Interviewer: The target is a DUF5753 domain-containing protein from Actinomycetes, possibly just one domain of it: MGYQVIAQPDGERFAIFCGNTDTFVVWDATRSEVVAYFTELDGPRAAANADRILDLVRAGKQRQAYAQFALTWEQATQLDREHDGEFTAESTD

The starting design is an 88-residue minibinder: QSYREIAREQLREMQRLFRALLREARRKGVNVVAVIALPDMRVFHEAVRLHDKVIEGKASRRERDEAFRLVDEANRNTRNLIRRIAAL

Predicted complex (target, then binder):
Amino acid sequence: MGYQVIAQPDGERFAIFCGNTDTFVVWDATRSEVVAYFTELDGPRAAANADRILDLVRAGKQRQAYAQFALTWEQATQLDREHDGEFTAESTD
Amino acid sequence: QSYREIAREQLREMQRLFRALLREARRKGVNVVAVIALPDMRVFHEAVRLHDKVIEGKASRRERDEAFRLVDEANRNTRNLIRRIAAL
């Protein structure tokens, strides 16, 4: 599993980061949108895990969710940039 | 170019189209959760799942071949949805 859910600095929205591409799948996602993505990707068991992950990352417990692979927002945005991702401050529209 | 590198490039393109689809849904006020769950997106989700396995070195030869077969259909379906939503 190469995905991380990352709480955005705004305190309200999330991004889904893909470790296999080192870029964002999406950003500015609501809780329900994150749940839907993993529900369709991995089915019903994945939905429960996504909710658990959302609680952890909102509480600032990124390392509990992703261990040594946990990324900060700054690290993730830098990786996105380095790998020709589309994220910029202007892309959050 | 290795199979993993090819799969990574294909995954990036599928992800780019997916972001474009969600951006268009947001622009038109279409429920994004519903778009993600559309039957027309099933090929995208399966292609993504298989591409992750290929890139991680966990895919059988059959799974790799299936991943590569699904890419064009996944991208065609996503582009079609973008166009349909844009026309709303």

How does it sit?

Designer: Its first helix lies along the target's Asn20–Thr21 loop and the following strand. The second meets the target helix carrying Glu33, Ala36 and Glu40, and the third reaches the target's Leu41, Tyr3 and Asn20. All structures and binding effects here are computed, not measured. Each mutant is compared with the incumbent, the best design so far.

Interviewer: Take binder valine 32 to leucine and isoleucine 55 to tryptophan. They touch the target's Glu33 and Asn20, respectively. What happens to binding?

Designer: Predicted binding decreases. Leu32 keeps its contact, and Trp55 even adds a hydrogen bond to target Asn20, so the contacts don't explain the drop.

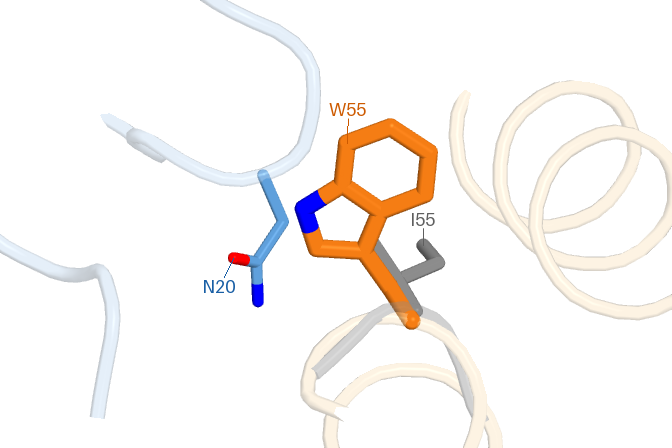
Isoleucine 55 to tryptophan by target Asn20, with the old side chain gray, the new one orange and target residues blue. These views use one predicted model apiece and draw its polar contacts as dashes; the text follows the consensus of the predictions, so the two can differ.

Interviewer: What would you expect from arginine 16 to glutamine with arginine 19 to phenylalanine? Arg16 has no steady partner, while Arg19 hydrogen-bonds to the target's Phe24 backbone and lies against Val25, Val26 and Trp27.

Designer: Expect weaker binding. Gln16 stays unengaged, and Phe19 retains only target Trp27. A phenyl ring cannot donate that hydrogen bond, which may be the cost.

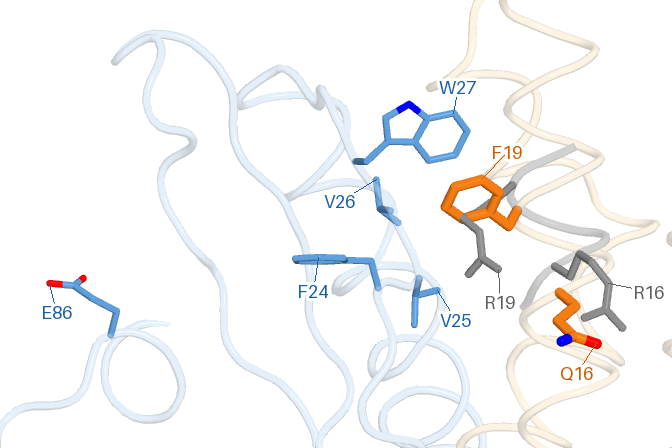
Arginine 19 to phenylalanine and arginine 16 to glutamine, with target Phe24 through Trp27 and Glu86.

Interviewer: Leu11 rests on target Thr21, and Ala37 on target Glu40. Is the target held less tightly after leucine 11 to tryptophan and alanine 37 to leucine?

Designer: Yes, far less tightly, by prediction. No reliable bound arrangement emerges. Tryptophan may crowd the target loop, but either mutation could be responsible.

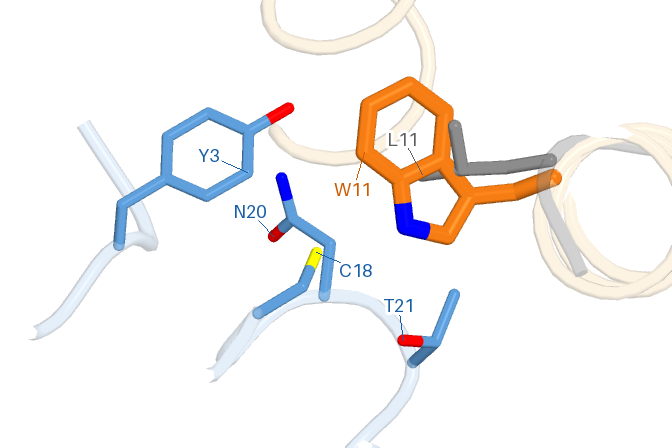
Leucine 11 to tryptophan, overlaid on the earlier pose, with target Tyr3, Cys18, Asn20 and Thr21.

Interviewer: Briefly, how does phenylalanine 18 to valine change binding, paired with alanine 37 to arginine? Phe18 covers the target's Val25, Val26 and Tyr37, and Ala37 meets its Glu40.

Designer: The pair badly erodes predicted binding, leaving the binder's placement uncertain. Valine is plausibly too short to cover that hydrophobic patch.

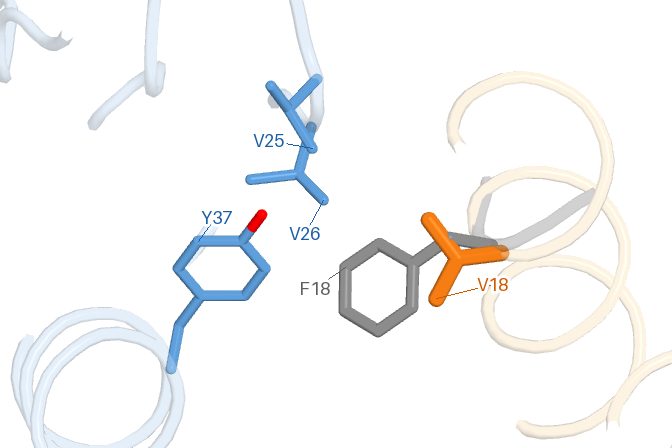
Phenylalanine 18 to valine, with target Val25, Val26 and Tyr37.

Interviewer: Arg8 hydrogen-bonds to the target's Asn20 backbone, and Ala37 still touches target Glu40. True or false: arginine 8 to leucine with alanine 37 to lysine favors binding.

Designer: False; modelled binding is about the same. Lys37 forms a salt bridge with target Glu40, and Leu8 leans on target Thr21. But binder residues 8 and 12 both lose hydrogen bonds to the target backbone, so gains and losses may cancel.

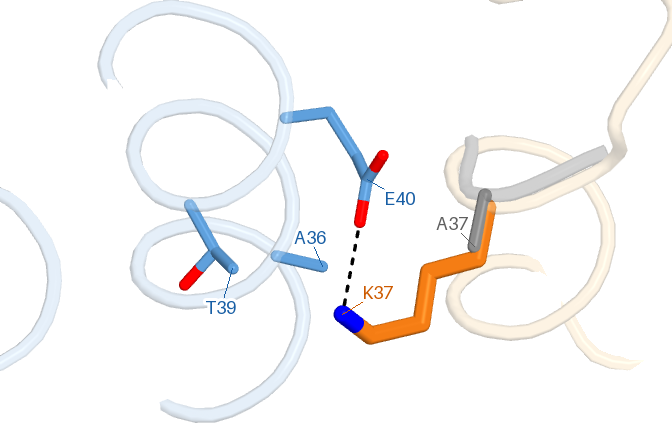
Alanine 37 to lysine, with target Ala36, Thr39 and Glu40.

Interviewer: Suppose we introduce glutamine 15 to methionine and isoleucine 36 to phenylalanine. Gln15 hydrogen-bonds to target Thr21, and Ile36 sits against target Glu33 and Ala36.

Designer: Predicted binding weakens. Phe36 adds target Tyr37, but binder Ala37 loses target Glu40. Met15 leaves target Thr21 for Val25, perhaps giving up a hydrogen bond for too little packing.

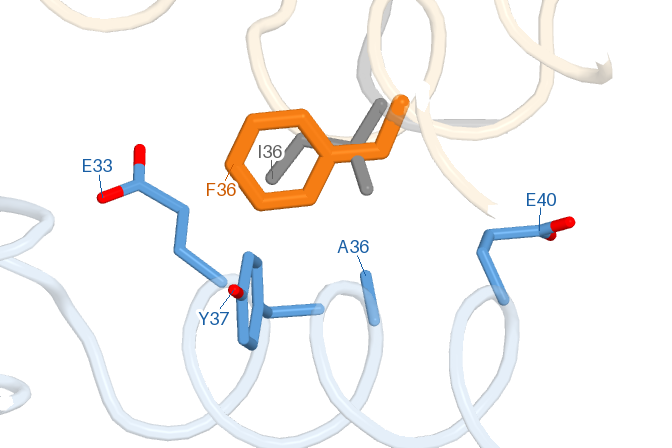
Isoleucine 36 to phenylalanine, with target Glu33, Ala36, Tyr37 and Glu40.

Interviewer: Consider valine 48 to tryptophan and aspartate 52 to phenylalanine. Val48 touches target Leu41, and Asp52 hydrogen-bonds to target Tyr3 and Asn20. What happens?

Designer: Computed binding decreases sharply, with no dependable pose. Two bulky rings may not fit here, and phenylalanine cannot replace aspartate's hydrogen bonds.

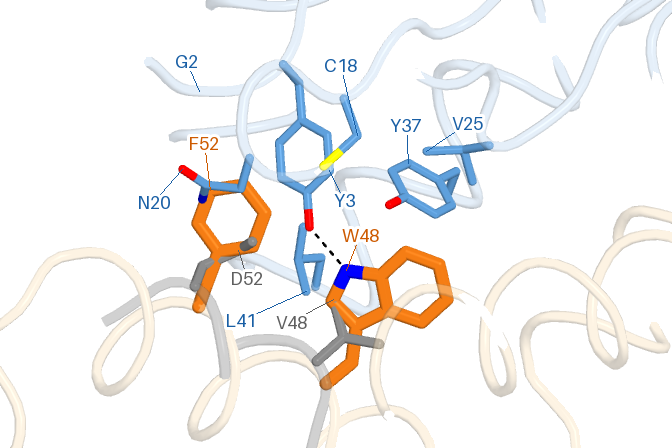
Aspartate 52 to phenylalanine and valine 48 to tryptophan, with target residues including Tyr3, Asn20 and Leu41.

Interviewer: What would you expect from histidine 45 to phenylalanine with threonine 78 to isoleucine? His45 contacts target Glu40, while Thr78 has no lasting target contact.

Designer: Expect stronger binding; this mutant becomes the incumbent, and both mutations carry forward. Phe45 spans the target's Tyr37, Glu40 and Leu41, probably burying more hydrophobic surface. Ile78 stays off the interface, though an indirect contribution remains possible.

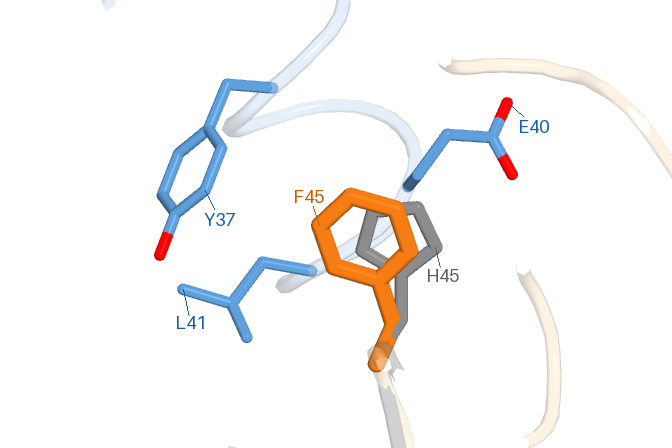
Histidine 45 to phenylalanine, with target Tyr37, Glu40 and Leu41.

Interviewer: Gln15 now touches target Val25 as well as bonding to Thr21, and Val32 rests on target Glu33. Does glutamine 15 to phenylalanine with valine 32 to arginine loosen the grip?

Designer: No, the predicted grip tightens, and both join the incumbent. Phe15 contacts the target's Tyr3, Cys18, Thr21 and Val25, a broad footprint that may repay the lost hydrogen bond where methionine's did not. Arg32 takes over binder Arg26's salt bridge to target Glu33, and Arg26 pairs with target Asp28.

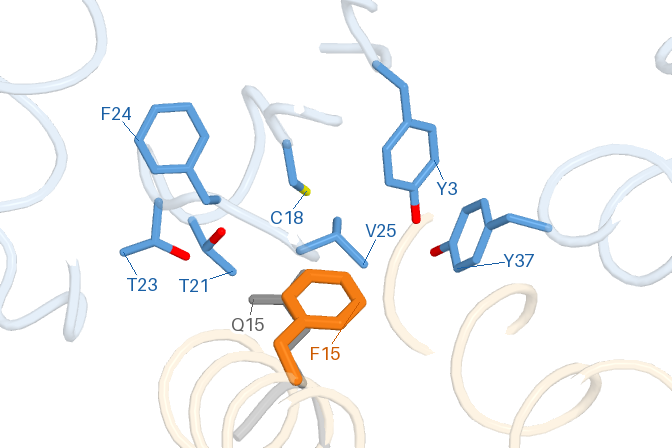
Glutamine 15 to phenylalanine, with target residues including Tyr3, Cys18, Thr21 and Val25.

Interviewer: Explain the effect of phenylalanine 18 to isoleucine with phenylalanine 45 to tyrosine. Phe18 lies on target Val25 and Tyr37, and Phe45 on target Tyr37, Glu40 and Leu41.

Designer: They erode predicted binding. Tyr45 keeps the same partners, but Ile18 loses target Val25, and binder Phe15 loses target Tyr3. As with valine, a smaller residue 18 may underfill the patch, although neither substitution appears alone.

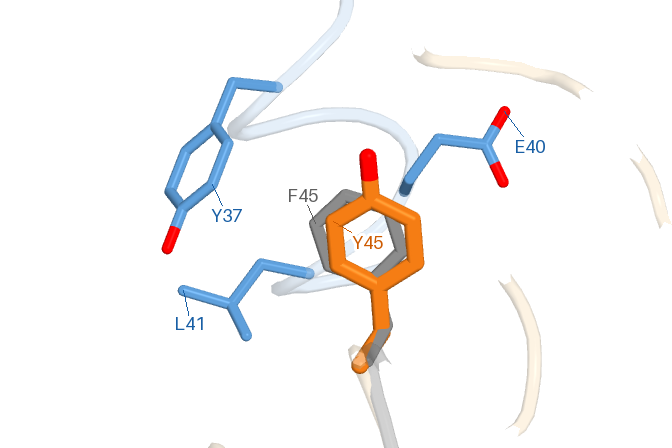
Phenylalanine 45 to tyrosine, with target Tyr37, Glu40 and Leu41.

Interviewer: Val33 touches target Ser32 and Glu33, and Glu56 hydrogen-bonds to target Asn20. True or false: valine 33 to tryptophan with glutamate 56 to lysine favors binding.

Designer: False; the prediction strongly disfavors it. Trp33 keeps valine's partners, but Lys56 only grazes target Asn20, and binder Arg32 comes near the target's like-charged Arg13. The lost hydrogen bond, repulsion and tryptophan's bulk could all contribute.

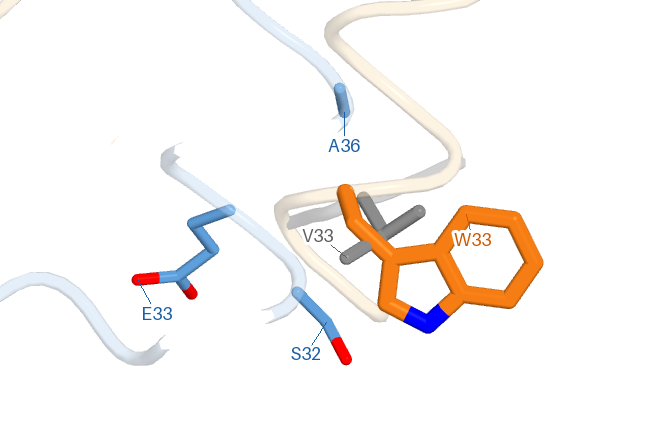
Valine 33 to tryptophan, with target Ser32, Glu33 and Ala36.

Interviewer: Suppose we make alanine 37 to histidine and phenylalanine 44 to tyrosine. In the incumbent, Ala37 just brushes target Glu40, and Phe44 hardly reaches target Tyr37.

Designer: Predicted binding improves, giving a new incumbent with both. His37 lies against the target's Ala36, Thr39 and Glu40, hydrogen-bonding to the last. Tyr44 packs against target Tyr37 and hydrogen-bonds to it. Each seems to turn a marginal contact into a fitted polar one, though the credit can't be divided.

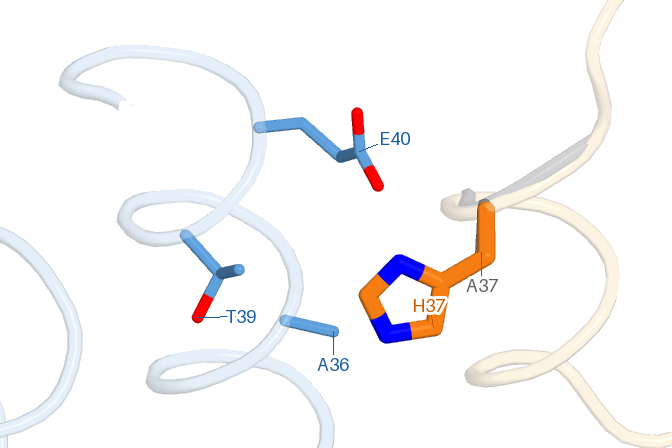
Alanine 37 to histidine, with target Ala36, Thr39 and Glu40.

Interviewer: Take arginine 26 to tyrosine and histidine 37 to asparagine. Arg26 now sits near the target's positive Arg13, and His37 has those three partners. What happens?

Designer: Modelled binding decreases. Tyr26 finds no steady partner, and binder Arg32 now approaches target Arg13 instead. Asn37 only skims target Ala36 and Glu40, suggesting that polarity without histidine's reach is insufficient.

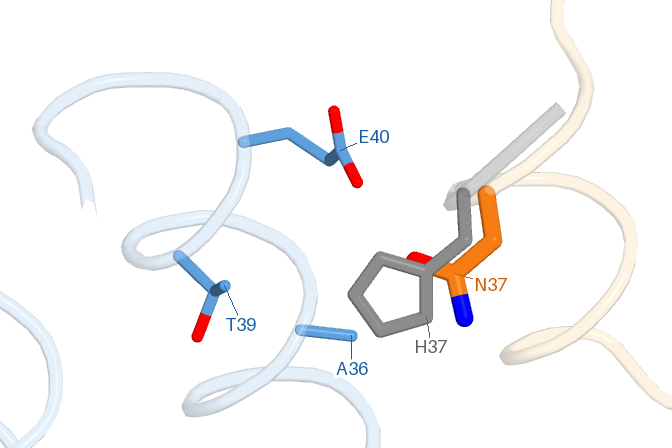
Histidine 37 to asparagine, with target Ala36, Thr39 and Glu40.

Interviewer: What would you expect from arginine 32 to valine with histidine 37 to arginine? Arg32 forms a salt bridge with target Glu33, and His37 hydrogen-bonds to target Glu40.

Designer: Expect roughly unchanged binding, so the incumbent stays. Val32 still touches target Glu33, and binder Arg26 resumes the salt bridge there. Arg37 pairs with target Glu40, perhaps offsetting histidine's lost packing. Arginine's tolerance here also casts suspicion on valine 18 in the earlier mutant containing both.

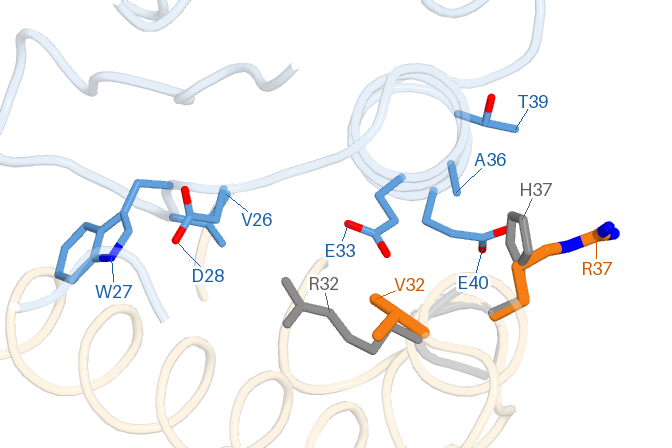
Histidine 37 to arginine and arginine 32 to valine, with target residues including Glu33, Ala36 and Glu40.

Interviewer: Ile36 contacts target Glu33 and Ala36, while Asp52 bonds to target Tyr3 and Asn20. Is binding looser after isoleucine 36 to lysine and aspartate 52 to glutamate?

Designer: Yes, it is predicted to be much looser. Lys36 touches target Ala36 and Tyr37 without forming a salt bridge, and binder Tyr44 loses its hold on that tyrosine. Glu52 keeps target Tyr3 but drops Asn20, so length may matter even when charge is preserved.

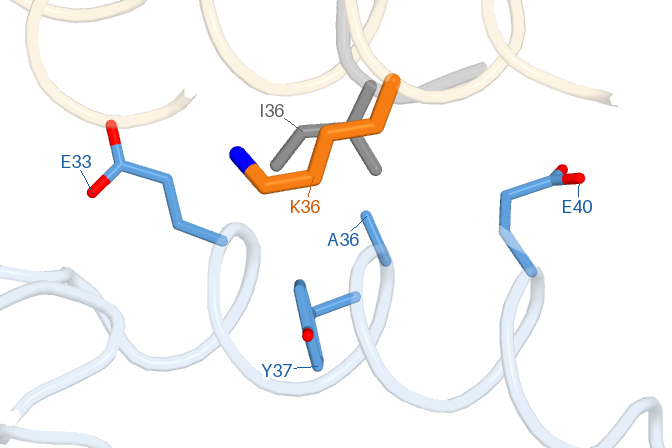
Isoleucine 36 to lysine, with target Glu33, Ala36, Tyr37 and Glu40.

Interviewer: How does phenylalanine 15 to isoleucine with valine 33 to methionine change binding? Phe15 spans target Tyr3, Cys18, Thr21 and Val25, and Val33 meets target Ser32 and Glu33.

Designer: It greatly erodes computed binding. Ile15 keeps only target Cys18 and Val25, and binder Arg8 and Arg12 lose contacts with the target loop. Met33 trades target Glu33 for Ala36. The ring probably helps seat the first helix, though methionine may share the blame.

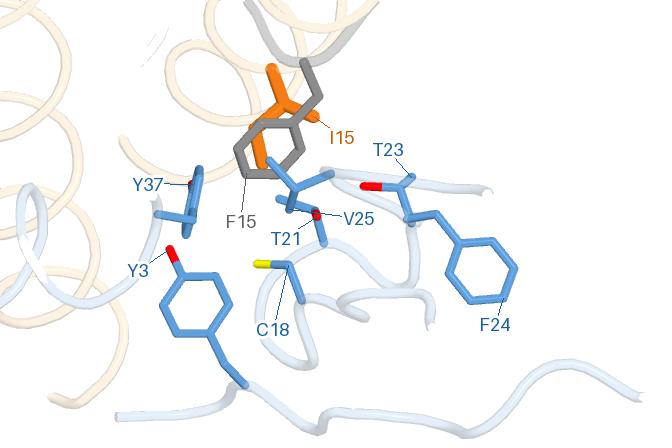
Phenylalanine 15 to isoleucine, with target residues including Tyr3, Cys18, Thr21 and Val25.

Interviewer: Which design comes out best overall?

Designer: The one carrying Phe15, Arg32, His37, Tyr44, Phe45 and Ile78. Its predicted binding is far better than the starting design's, and its interface is modelled with confidence.

Its sequence is: QSYREIAREQLREMFRLFRALLREARRKGVNRVAVIHLPDMRVYFEAVRLHDKVIEGKASRRERDEAFRLVDEANRNIRNLIRRIAAL

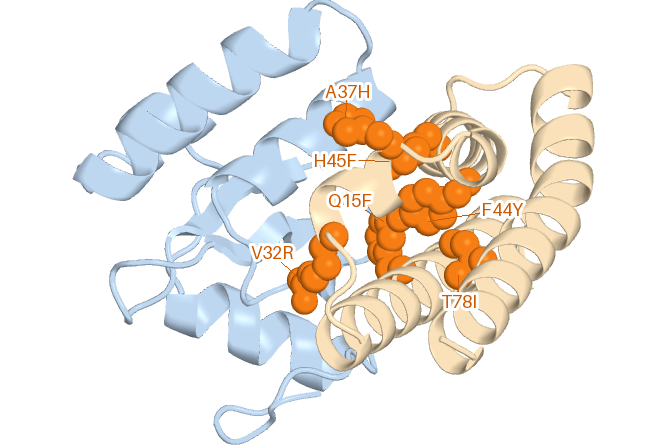
The final complex, with the target pale blue, the binder pale orange and side chains that differ from the start as orange spheres.

Interviewer: So what does this target want from a binder?

Designer: The mutations come in pairs, so individual roles are inferred. The predictions favor aromatic rings at binder positions 15, 18 and 45, covering the target's Tyr3, Cys18, Val25, Tyr37 and Leu41, with Tyr44 hydrogen-bonding to target Tyr37.

Around that core they favor polar partners: binder Arg19 for the target strand's backbone, Asp52 for target Tyr3 and Asn20, and Glu56 for that same asparagine. Target Glu40 suits histidine or arginine at binder position 37, while target Glu33 accepts an arginine from binder position 26 or 32.

They argue against shrinking the rings at binder positions 15 and 18, adding bulk at 11, 33, 48 or 55, replacing Ile36 with lysine or phenylalanine, and giving up the hydrogen bonds to target Asn20.